# Editing a minibinder against an SMI1/KNR4 family protein

The starting design is a 64-residue helical minibinder, and modelling finds no reliable way to seat it on its target, an SMI1/KNR4 family protein from Gammaproteobacteria. Every structure and every effect on binding described here comes from computation, not experiment.

Target sequence: MNFEEFSKLIAEKKRSNPIWFQLEGDAPSSKEEIYQLEANIDAQLPDEYRQFVTKFGSGYFAFSAVYSPNPDSNFPLEKTNFNNQGIRKNYIIFSENGSGDHYGFQVSEKKCSSGVFFWDHELEEWHRTEYSNLFAFLASTALNNNE

Starting design: MKKSITDRADNILKILQKIVTSKDEPTESEIEFLMEILQRLAKQSGGGESPEVFALFKALMALQ

Here is the predicted structure of the unmutated complex.
Amino acid sequence: MNFEEFSKLIAEKKRSNPIWFQLEGDAPSSKEEIYQLEANIDAQLPDEYRQFVTKFGSGYFAFSAVYSPNPDSNFPLEKTNFNNQGIRKNYIIFSENGSGDHYGFQVSEKKCSSGVFFWDHELEEWHRTEYSNLFAFLASTALNNNE
Amino acid sequence: MKKSITDRADNILKILQKIVTSKDEPTESEIEFLMEILQRLAKQSGGGESPEVFALFKALMALQ
């Protein structure tokens, strides 16, 4: 899913389900905040992550959450990854579910790929998901009533 | 020192309380969303035994 398709989906969901957007998230991030975050975690985040946090902000997002460049966030990306070094190793954690599991981007040569991986806290393993990028992930997990 | 899942729970509870108190007659769809978020929060906090979580469940049920 590309940014234009994702932006249209958000507009549609805001019209049909406005309450989904009533949880207050973090303000949109500046390019400078993103660059500082990437320097601190020693990795480049996917373009879709940069586009999302620049346009829509971070933190709470409908049924999900997107970890934030803001260190004072309820969902700080840097601090969360620092506190979970045992599971992140070759991944950057960017979201979670309500069951103690995480979602991440795989890192190779200090660069995140766009594909989404899932950390199952019971199996203690990373697995590739069907989500090709952040937008596909959020379209399915945040902008849909998951069953 | 790790912030507990309880700190995150407290923050979202404040947001939910503000939403609930600002609406006179929330729709069934709105209540369903708030209930879902609250249920996920209760799972994260280890079973929803928090008095604040329980009080908010009761408030949402009273609006139905």

Each variant is made from the template, the best design so far, and compared with it. The starting design is the first template. Edits are always to the binder, and target residues are identified as such.

1. L16D replaces a leucine in helix 1 with a short, negatively charged aspartate. With the template's position uncertain, the leucine has no known partners. The edit is predicted to weaken binding and is dropped. The variant has no reliable placement either, but aspartate is a poor helix former and may unsettle the binder's own fold.

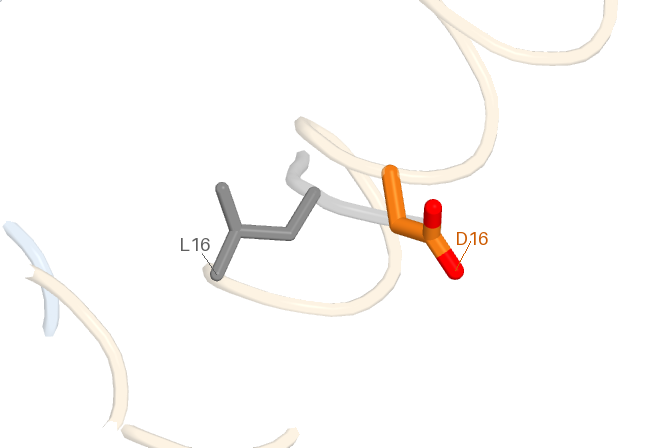
L16D is shown with the old binder laid onto the new pose, old side chain gray and new orange; target residues, blue in these close-ups, are too distant to appear here. Throughout, dashed lines are the polar contacts of just the one model drawn; a bond that most other predictions lack is treated as absent in the text.

2. K23E reverses the charge of a loop lysine that has no assignable contacts. Predicted affinity stays about the same, and the template keeps K23. The binding mode remains unresolved, and the sign of this charge seems to matter little.

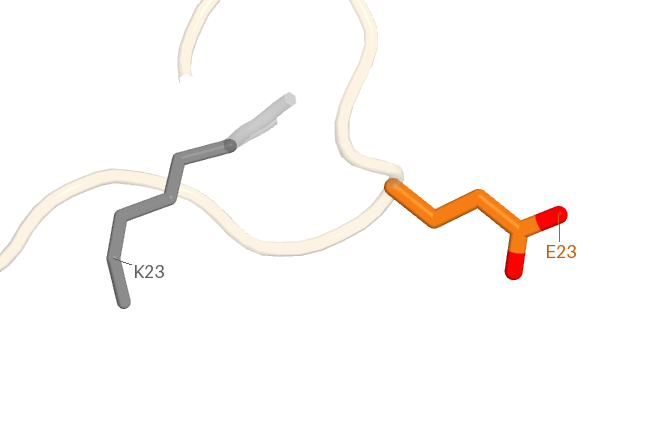
K23E is shown with the old binder laid onto the new pose and no target residue within drawing range.

3. I19W puts a bulky tryptophan in helix 1, while F33Y adds a hydroxyl to a ring in helix 2. What the old residues touch is uncertain. Together the edits are predicted to impair binding, and neither is kept. No dependable structure emerges to explain the loss, which could come from either or both.

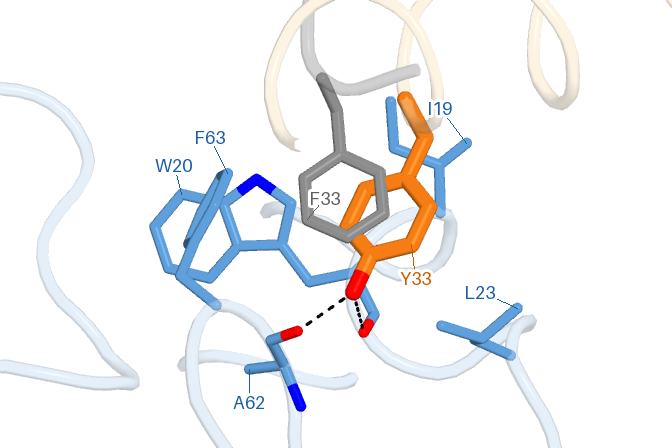
F33Y is shown with target I19, W20, L23, A62 and F63.

4. K43H exchanges a helix 2 lysine, whose partners are unknown, for a shorter, mostly neutral histidine. Predicted binding is essentially unchanged, so the template stands. The binder still has no settled position, and a full positive charge here appears dispensable in this setting.

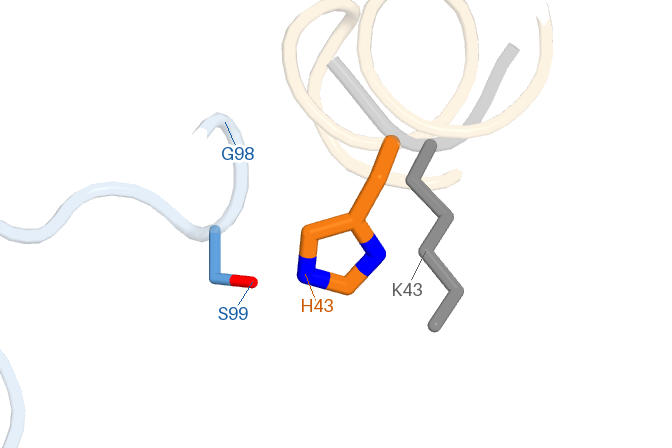
K43H is shown with target G98 and S99.

5. R8T in helix 1 and E30H in helix 2 replace two charged residues, neither with established contacts. Predicted affinity falls, and both edits are discarded. There is no trustworthy interface to inspect. Arginine and glutamate both suit helices better than their replacements do, which may contribute.

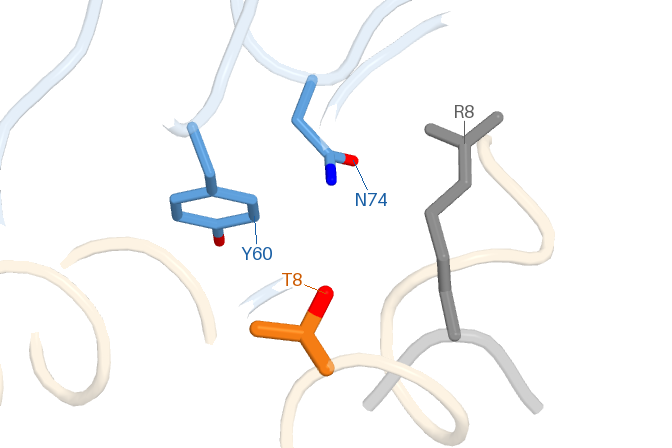
R8T is shown with target Y60 and N74, the old binder laid onto the new pose.

6. I19T makes a helix 1 side chain smaller and more polar while keeping its branched shape. The isoleucine has no defined partner in this template. The edit has little effect on predicted binding and is not adopted. Because the placement remains uncertain, this says little about what the position would need in a formed interface.

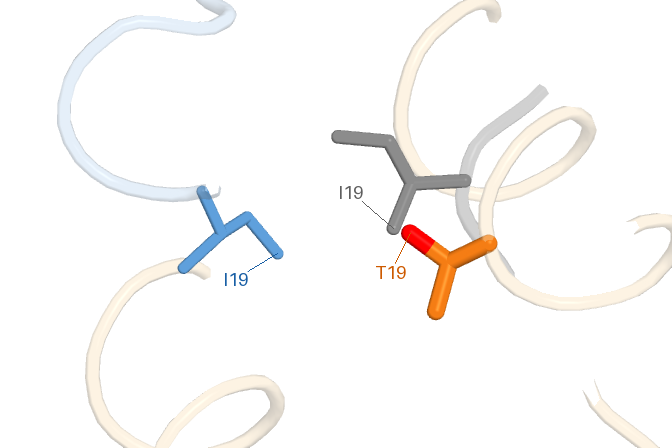
The binder's I19T is shown with the target's own I19, the old binder laid onto the new pose.

7. L16W returns to the helix 1 leucine, still without known contacts, and installs a large aromatic ring. Predicted affinity holds about level, and L16 stays. No clear binding mode appears. Taken with L16D, the result suggests that the position accepts hydrophobic bulk more readily than a short acid.

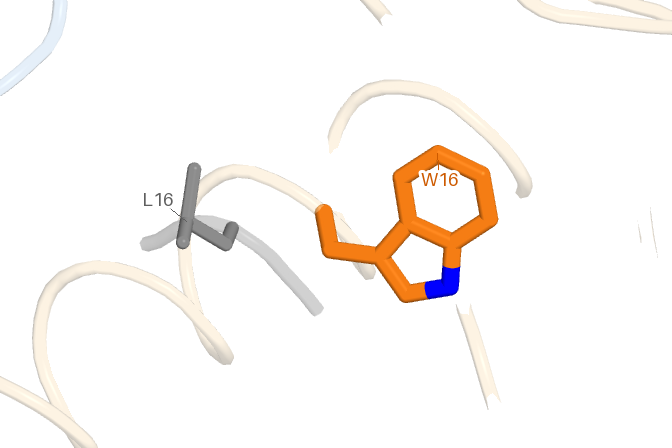
L16W is shown with the old binder laid onto the new pose and no target residue near enough to draw.

8. I15Q replaces a helix 1 isoleucine, also without assignable partners, with glutamine. The edit is predicted to strengthen binding greatly, and this variant becomes the template. The binder now has a well-defined position, with helices 1 and 2 against the target. Q15 rests on target L23 and E24 and hydrogen-bonds to the backbone of that glutamate. An isoleucine side chain cannot make such a directional bond, so the amide plausibly helps fix the binder in one orientation.

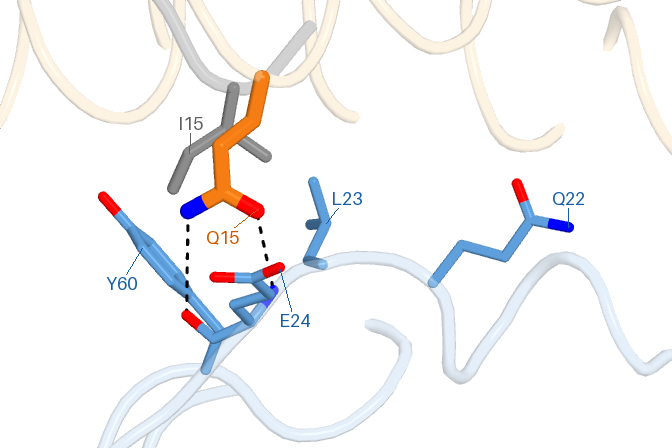
I15Q is shown with target Q22, L23, E24 and Y60.

9. N11S shortens a helix 1 asparagine that both lies against target N74 and hydrogen-bonds to it. Binding is predicted to weaken, so N11 is retained. Serine keeps a hydrogen bond to that residue but loses the packing. Elsewhere, binder R40 gains contact with target G98, while binder S29 loses its hydrogen bond to target N17. The smaller side chain may let the binder shift to a poorer fit.

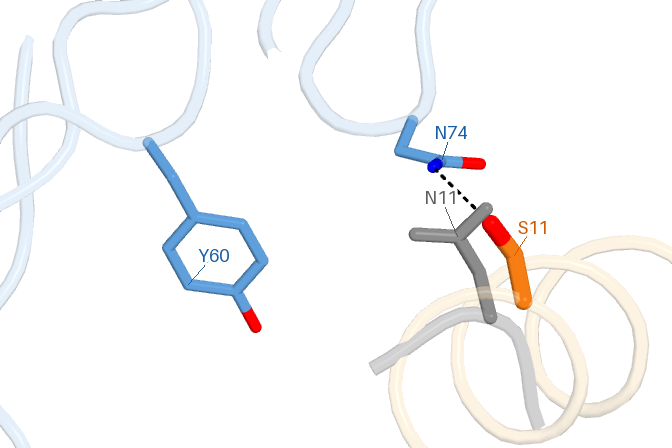
N11S is shown with target Y60 and N74.

10. E32Y and F33V alter neighbors in helix 2. E32 hydrogen-bonds to target N145, and F33 sits in a hydrophobic patch formed by target I19, W20, L23, A62 and F63. Predicted affinity falls sharply, and the pair is rejected. The binder can no longer be placed reliably. Valine is probably too small to cover the patch, although replacing the glutamate could also be responsible.

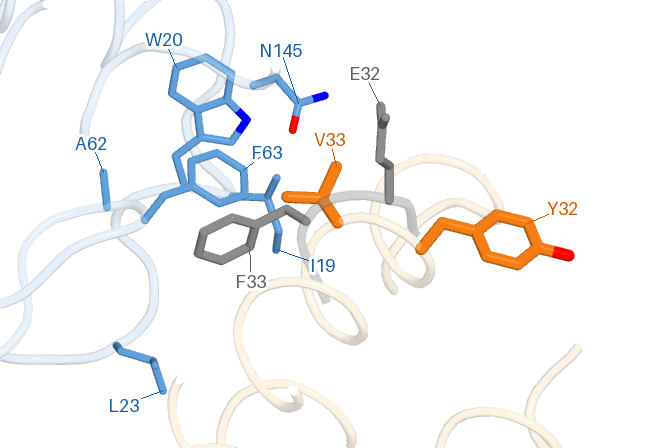
F33V and E32Y are shown with target I19, W20, L23, A62, F63 and N145.

11. I19H puts histidine in place of the helix 1 isoleucine that now leans on target Q22. This is predicted to impair binding severely, and the template keeps its isoleucine. The defined binding mode disappears, leaving no new contacts to read. A flat, polar ring may fit poorly where a compact, branched side chain sat. Branched threonine is tolerated in variant 6, though that template has no settled interface to lose.

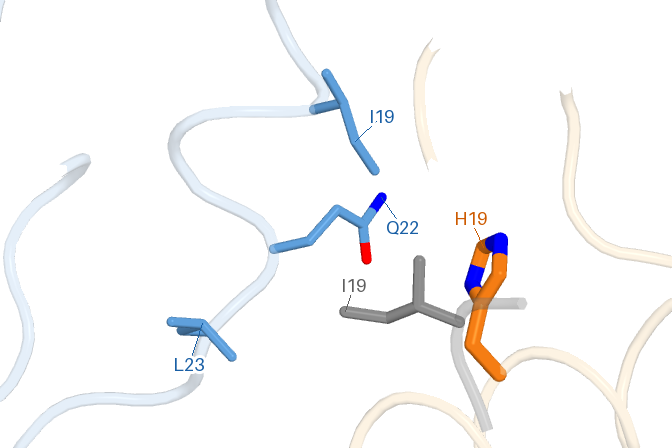
The binder's I19H is shown with target I19, Q22 and L23.

12. D7N removes the charge from a helix 1 aspartate that only grazes target N74. Predicted binding hardly moves, and the edit is left out. Asparagine brushes the same residue just as lightly, which suggests that the position is too peripheral for acid versus amide to matter.

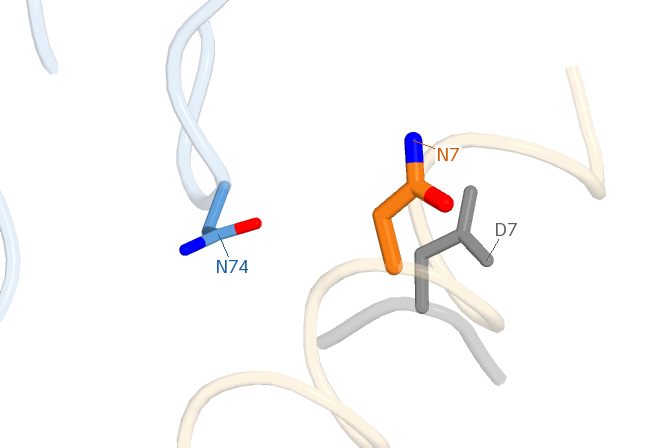
D7N is shown with target N74.

13. R40K swaps one positive side chain for another in helix 2. The arginine lies against target F63 and hydrogen-bonds to its backbone. Predicted affinity is about the same, so R40 remains. Lysine preserves the backbone bond without the packing, while binder K2 and K3 gain contacts with target K79 and D72, respectively. Either the hydrogen bond is the main contribution here, or the gains offset the loss.

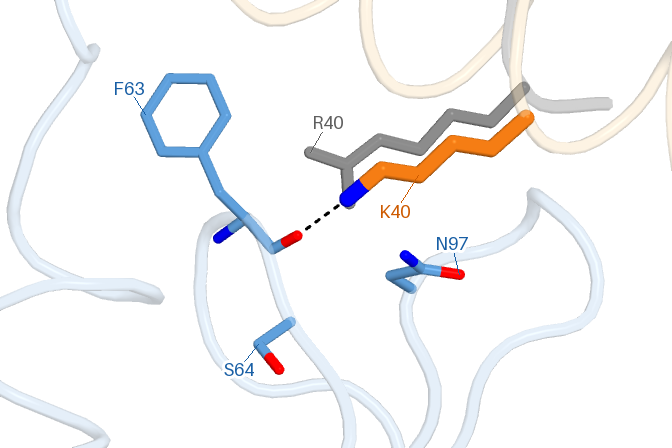
R40K is shown with target F63, S64 and N97.

14. I12Y introduces an aromatic ring where a helix 1 isoleucine nestles against target L23 and Y60. The edit is predicted to weaken binding and is not carried forward. Tyrosine keeps those partners and also reaches target F75. In addition, binder R40 meets target G98, and binder Q44 hydrogen-bonds to target E96. These gains do not explain the result; the ring may crowd the site, and more contact need not mean a better fit.

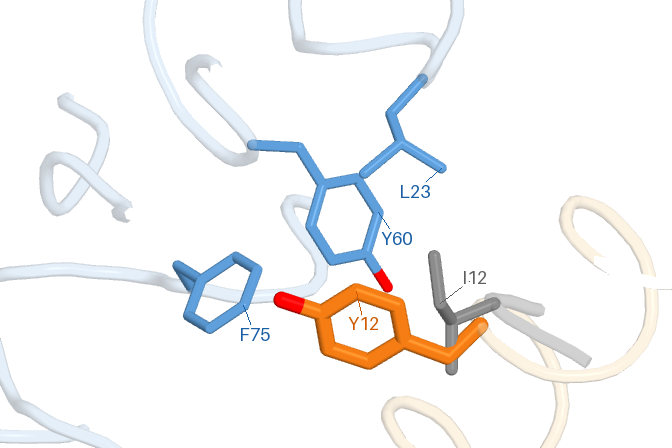
I12Y is shown with target L23, Y60 and F75.

15. L34F and R40Y place two aromatic residues in helix 2. L34 touches target I19, and R40 packs against target F63 while bonding to its backbone. Predicted affinity falls steeply, leaving the template as it was. The variant has no dependable position on the target. Tyrosine may be unable to make the backbone bond that flexible arginine and lysine both supply, or phenylalanine may crowd target I19. The two effects cannot be separated.

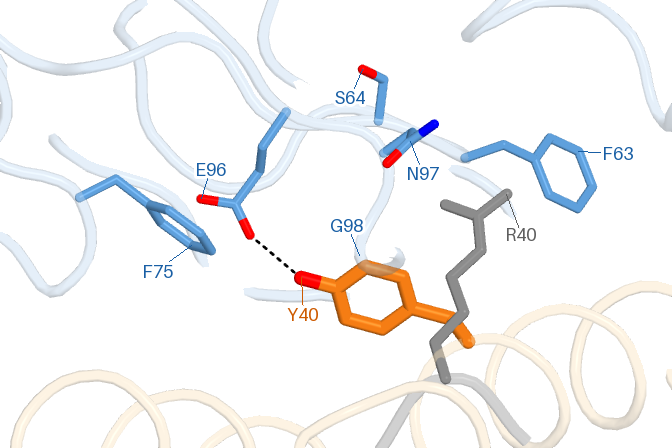
R40Y is shown with target F63, S64, F75, E96, N97 and G98.

16. S4Y enlarges a loop serine near the binder's N-terminus that makes no consistent contact with the target. The edit is predicted to improve binding and joins I15Q in the template. Tyrosine lies against target P76 and hydrogen-bonds to target N83. It likely extends the edge of the interface, offering a flat face to the proline and a polar group with more reach than serine's.

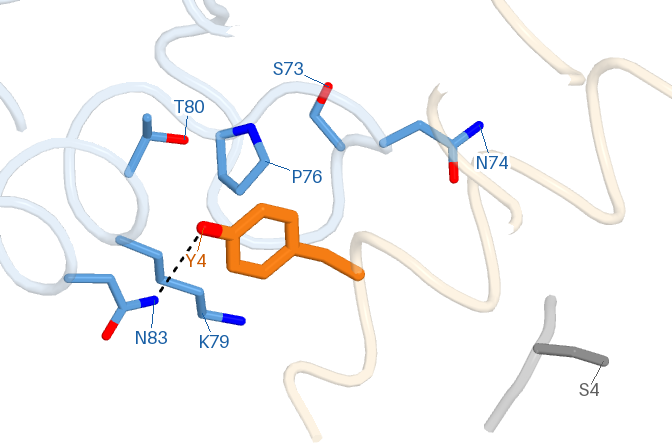
S4Y is shown with target S73, N74, P76, K79, T80 and N83, the old binder laid onto the new pose.

17. I12L reshapes the helix 1 side chain that touches target L23 and Y60, while F33W enlarges the helix 2 ring on target I19, W20, L23, A62 and F63. Predicted affinity rises, and both edits enter the template. Each new residue keeps the old partners, and W33 adds a hydrogen bond to the backbone of target A62. Binder I19 gains contact with target L23 as binder I37 loses it. Binder E30 now meets target N17 and hydrogen-bonds to the backbone of target I19. Tryptophan may suit the patch because it combines a broad nonpolar face with an NH donor, but neither edit is tested alone, so the gain belongs to the pair.

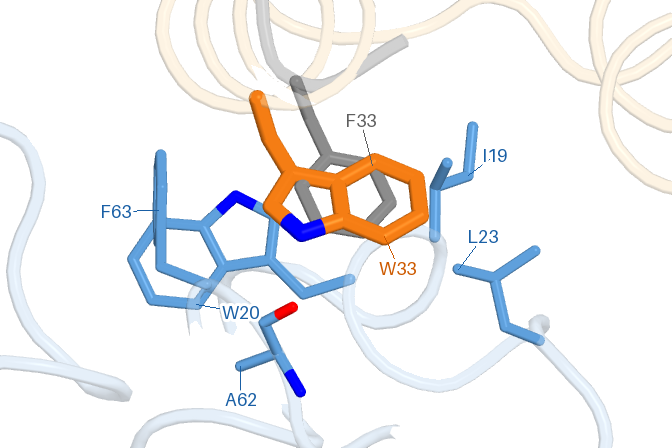
F33W is shown with target I19, W20, L23, A62 and F63.

18. D7N is tried on the updated template, where this helix 1 aspartate has no persistent partner on the target. Predicted binding is again about level, and D7 stays. Asparagine finds no lasting contact either, as expected for a position outside the main interface.

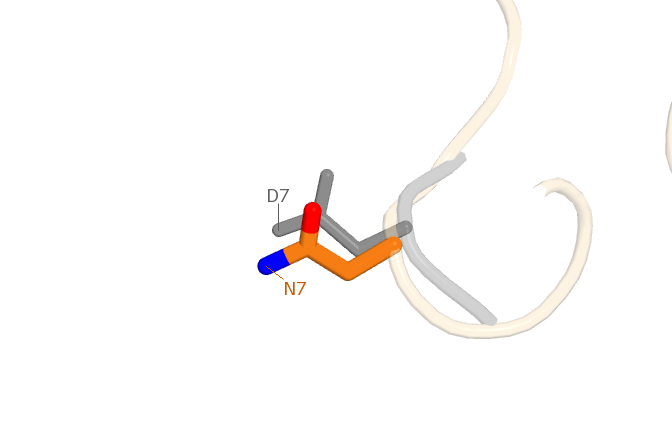
D7N is shown with no target residue close enough to draw.

The best design overall is variant 17, which carries S4Y, I12L, I15Q and F33W. It is predicted to bind far more strongly than the starting design, and its interface is modelled with confidence.

Final design: MKKYITDRADNLLKQLQKIVTSKDEPTESEIEWLMEILQRLAKQSGGGESPEVFALFKALMALQ

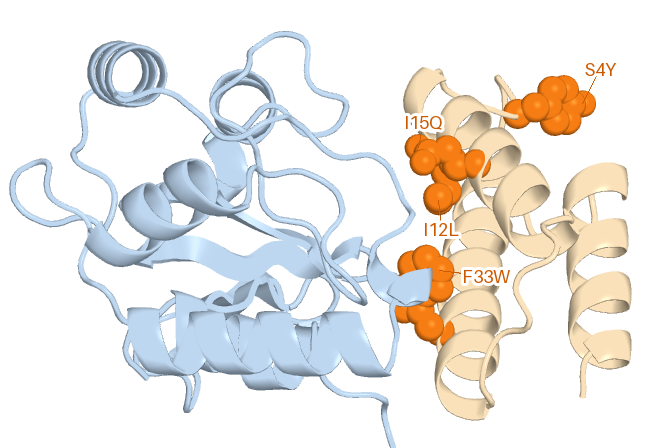
The whole final complex is shown with the target pale blue, the binder pale orange and the side chains that differ from the start as orange spheres.

Against this target, the predictions favor hydrophobic packing combined with hydrogen bonds to the target's backbone. On helix 1, the clearest preference is for glutamine at position 15, bonding to the backbone of target E24. Nearby, medium-sized aliphatic side chains suit binder position 12, against target L23 and Y60, and binder position 19, against target Q22 and L23. In the final model, binder R8 lies on target N74 and F75, bonds to the backbone of the former and forms a salt bridge with target E96. Asparagine is preferred to serine at binder position 11, and tyrosine to serine at position 4, though neither is among the final model's main contacts.

On helix 2, the predictions favor a large aromatic residue at position 33 to cover target I19, W20, L23, A62 and F63, with tryptophan alongside binder L12 the best combination tried. Binder position 40 appears to need a long, flexible donor, arginine or lysine, for the backbone of target F63. Around these, binder S29 and E30 hydrogen-bond to the target stretch from N17 to W20, binder E32 bonds to target N145, and binder E36 rests on target F63.

The single edits to avoid, according to the predictions, are I19H above all, along with I12Y, N11S and L16D. The pairs E32Y with F33V and L34F with R40Y are strongly disfavored. I19W with F33Y and R8T with E30H also lower predicted affinity, although they are tried only on the starting design, whose position on the target is uncertain.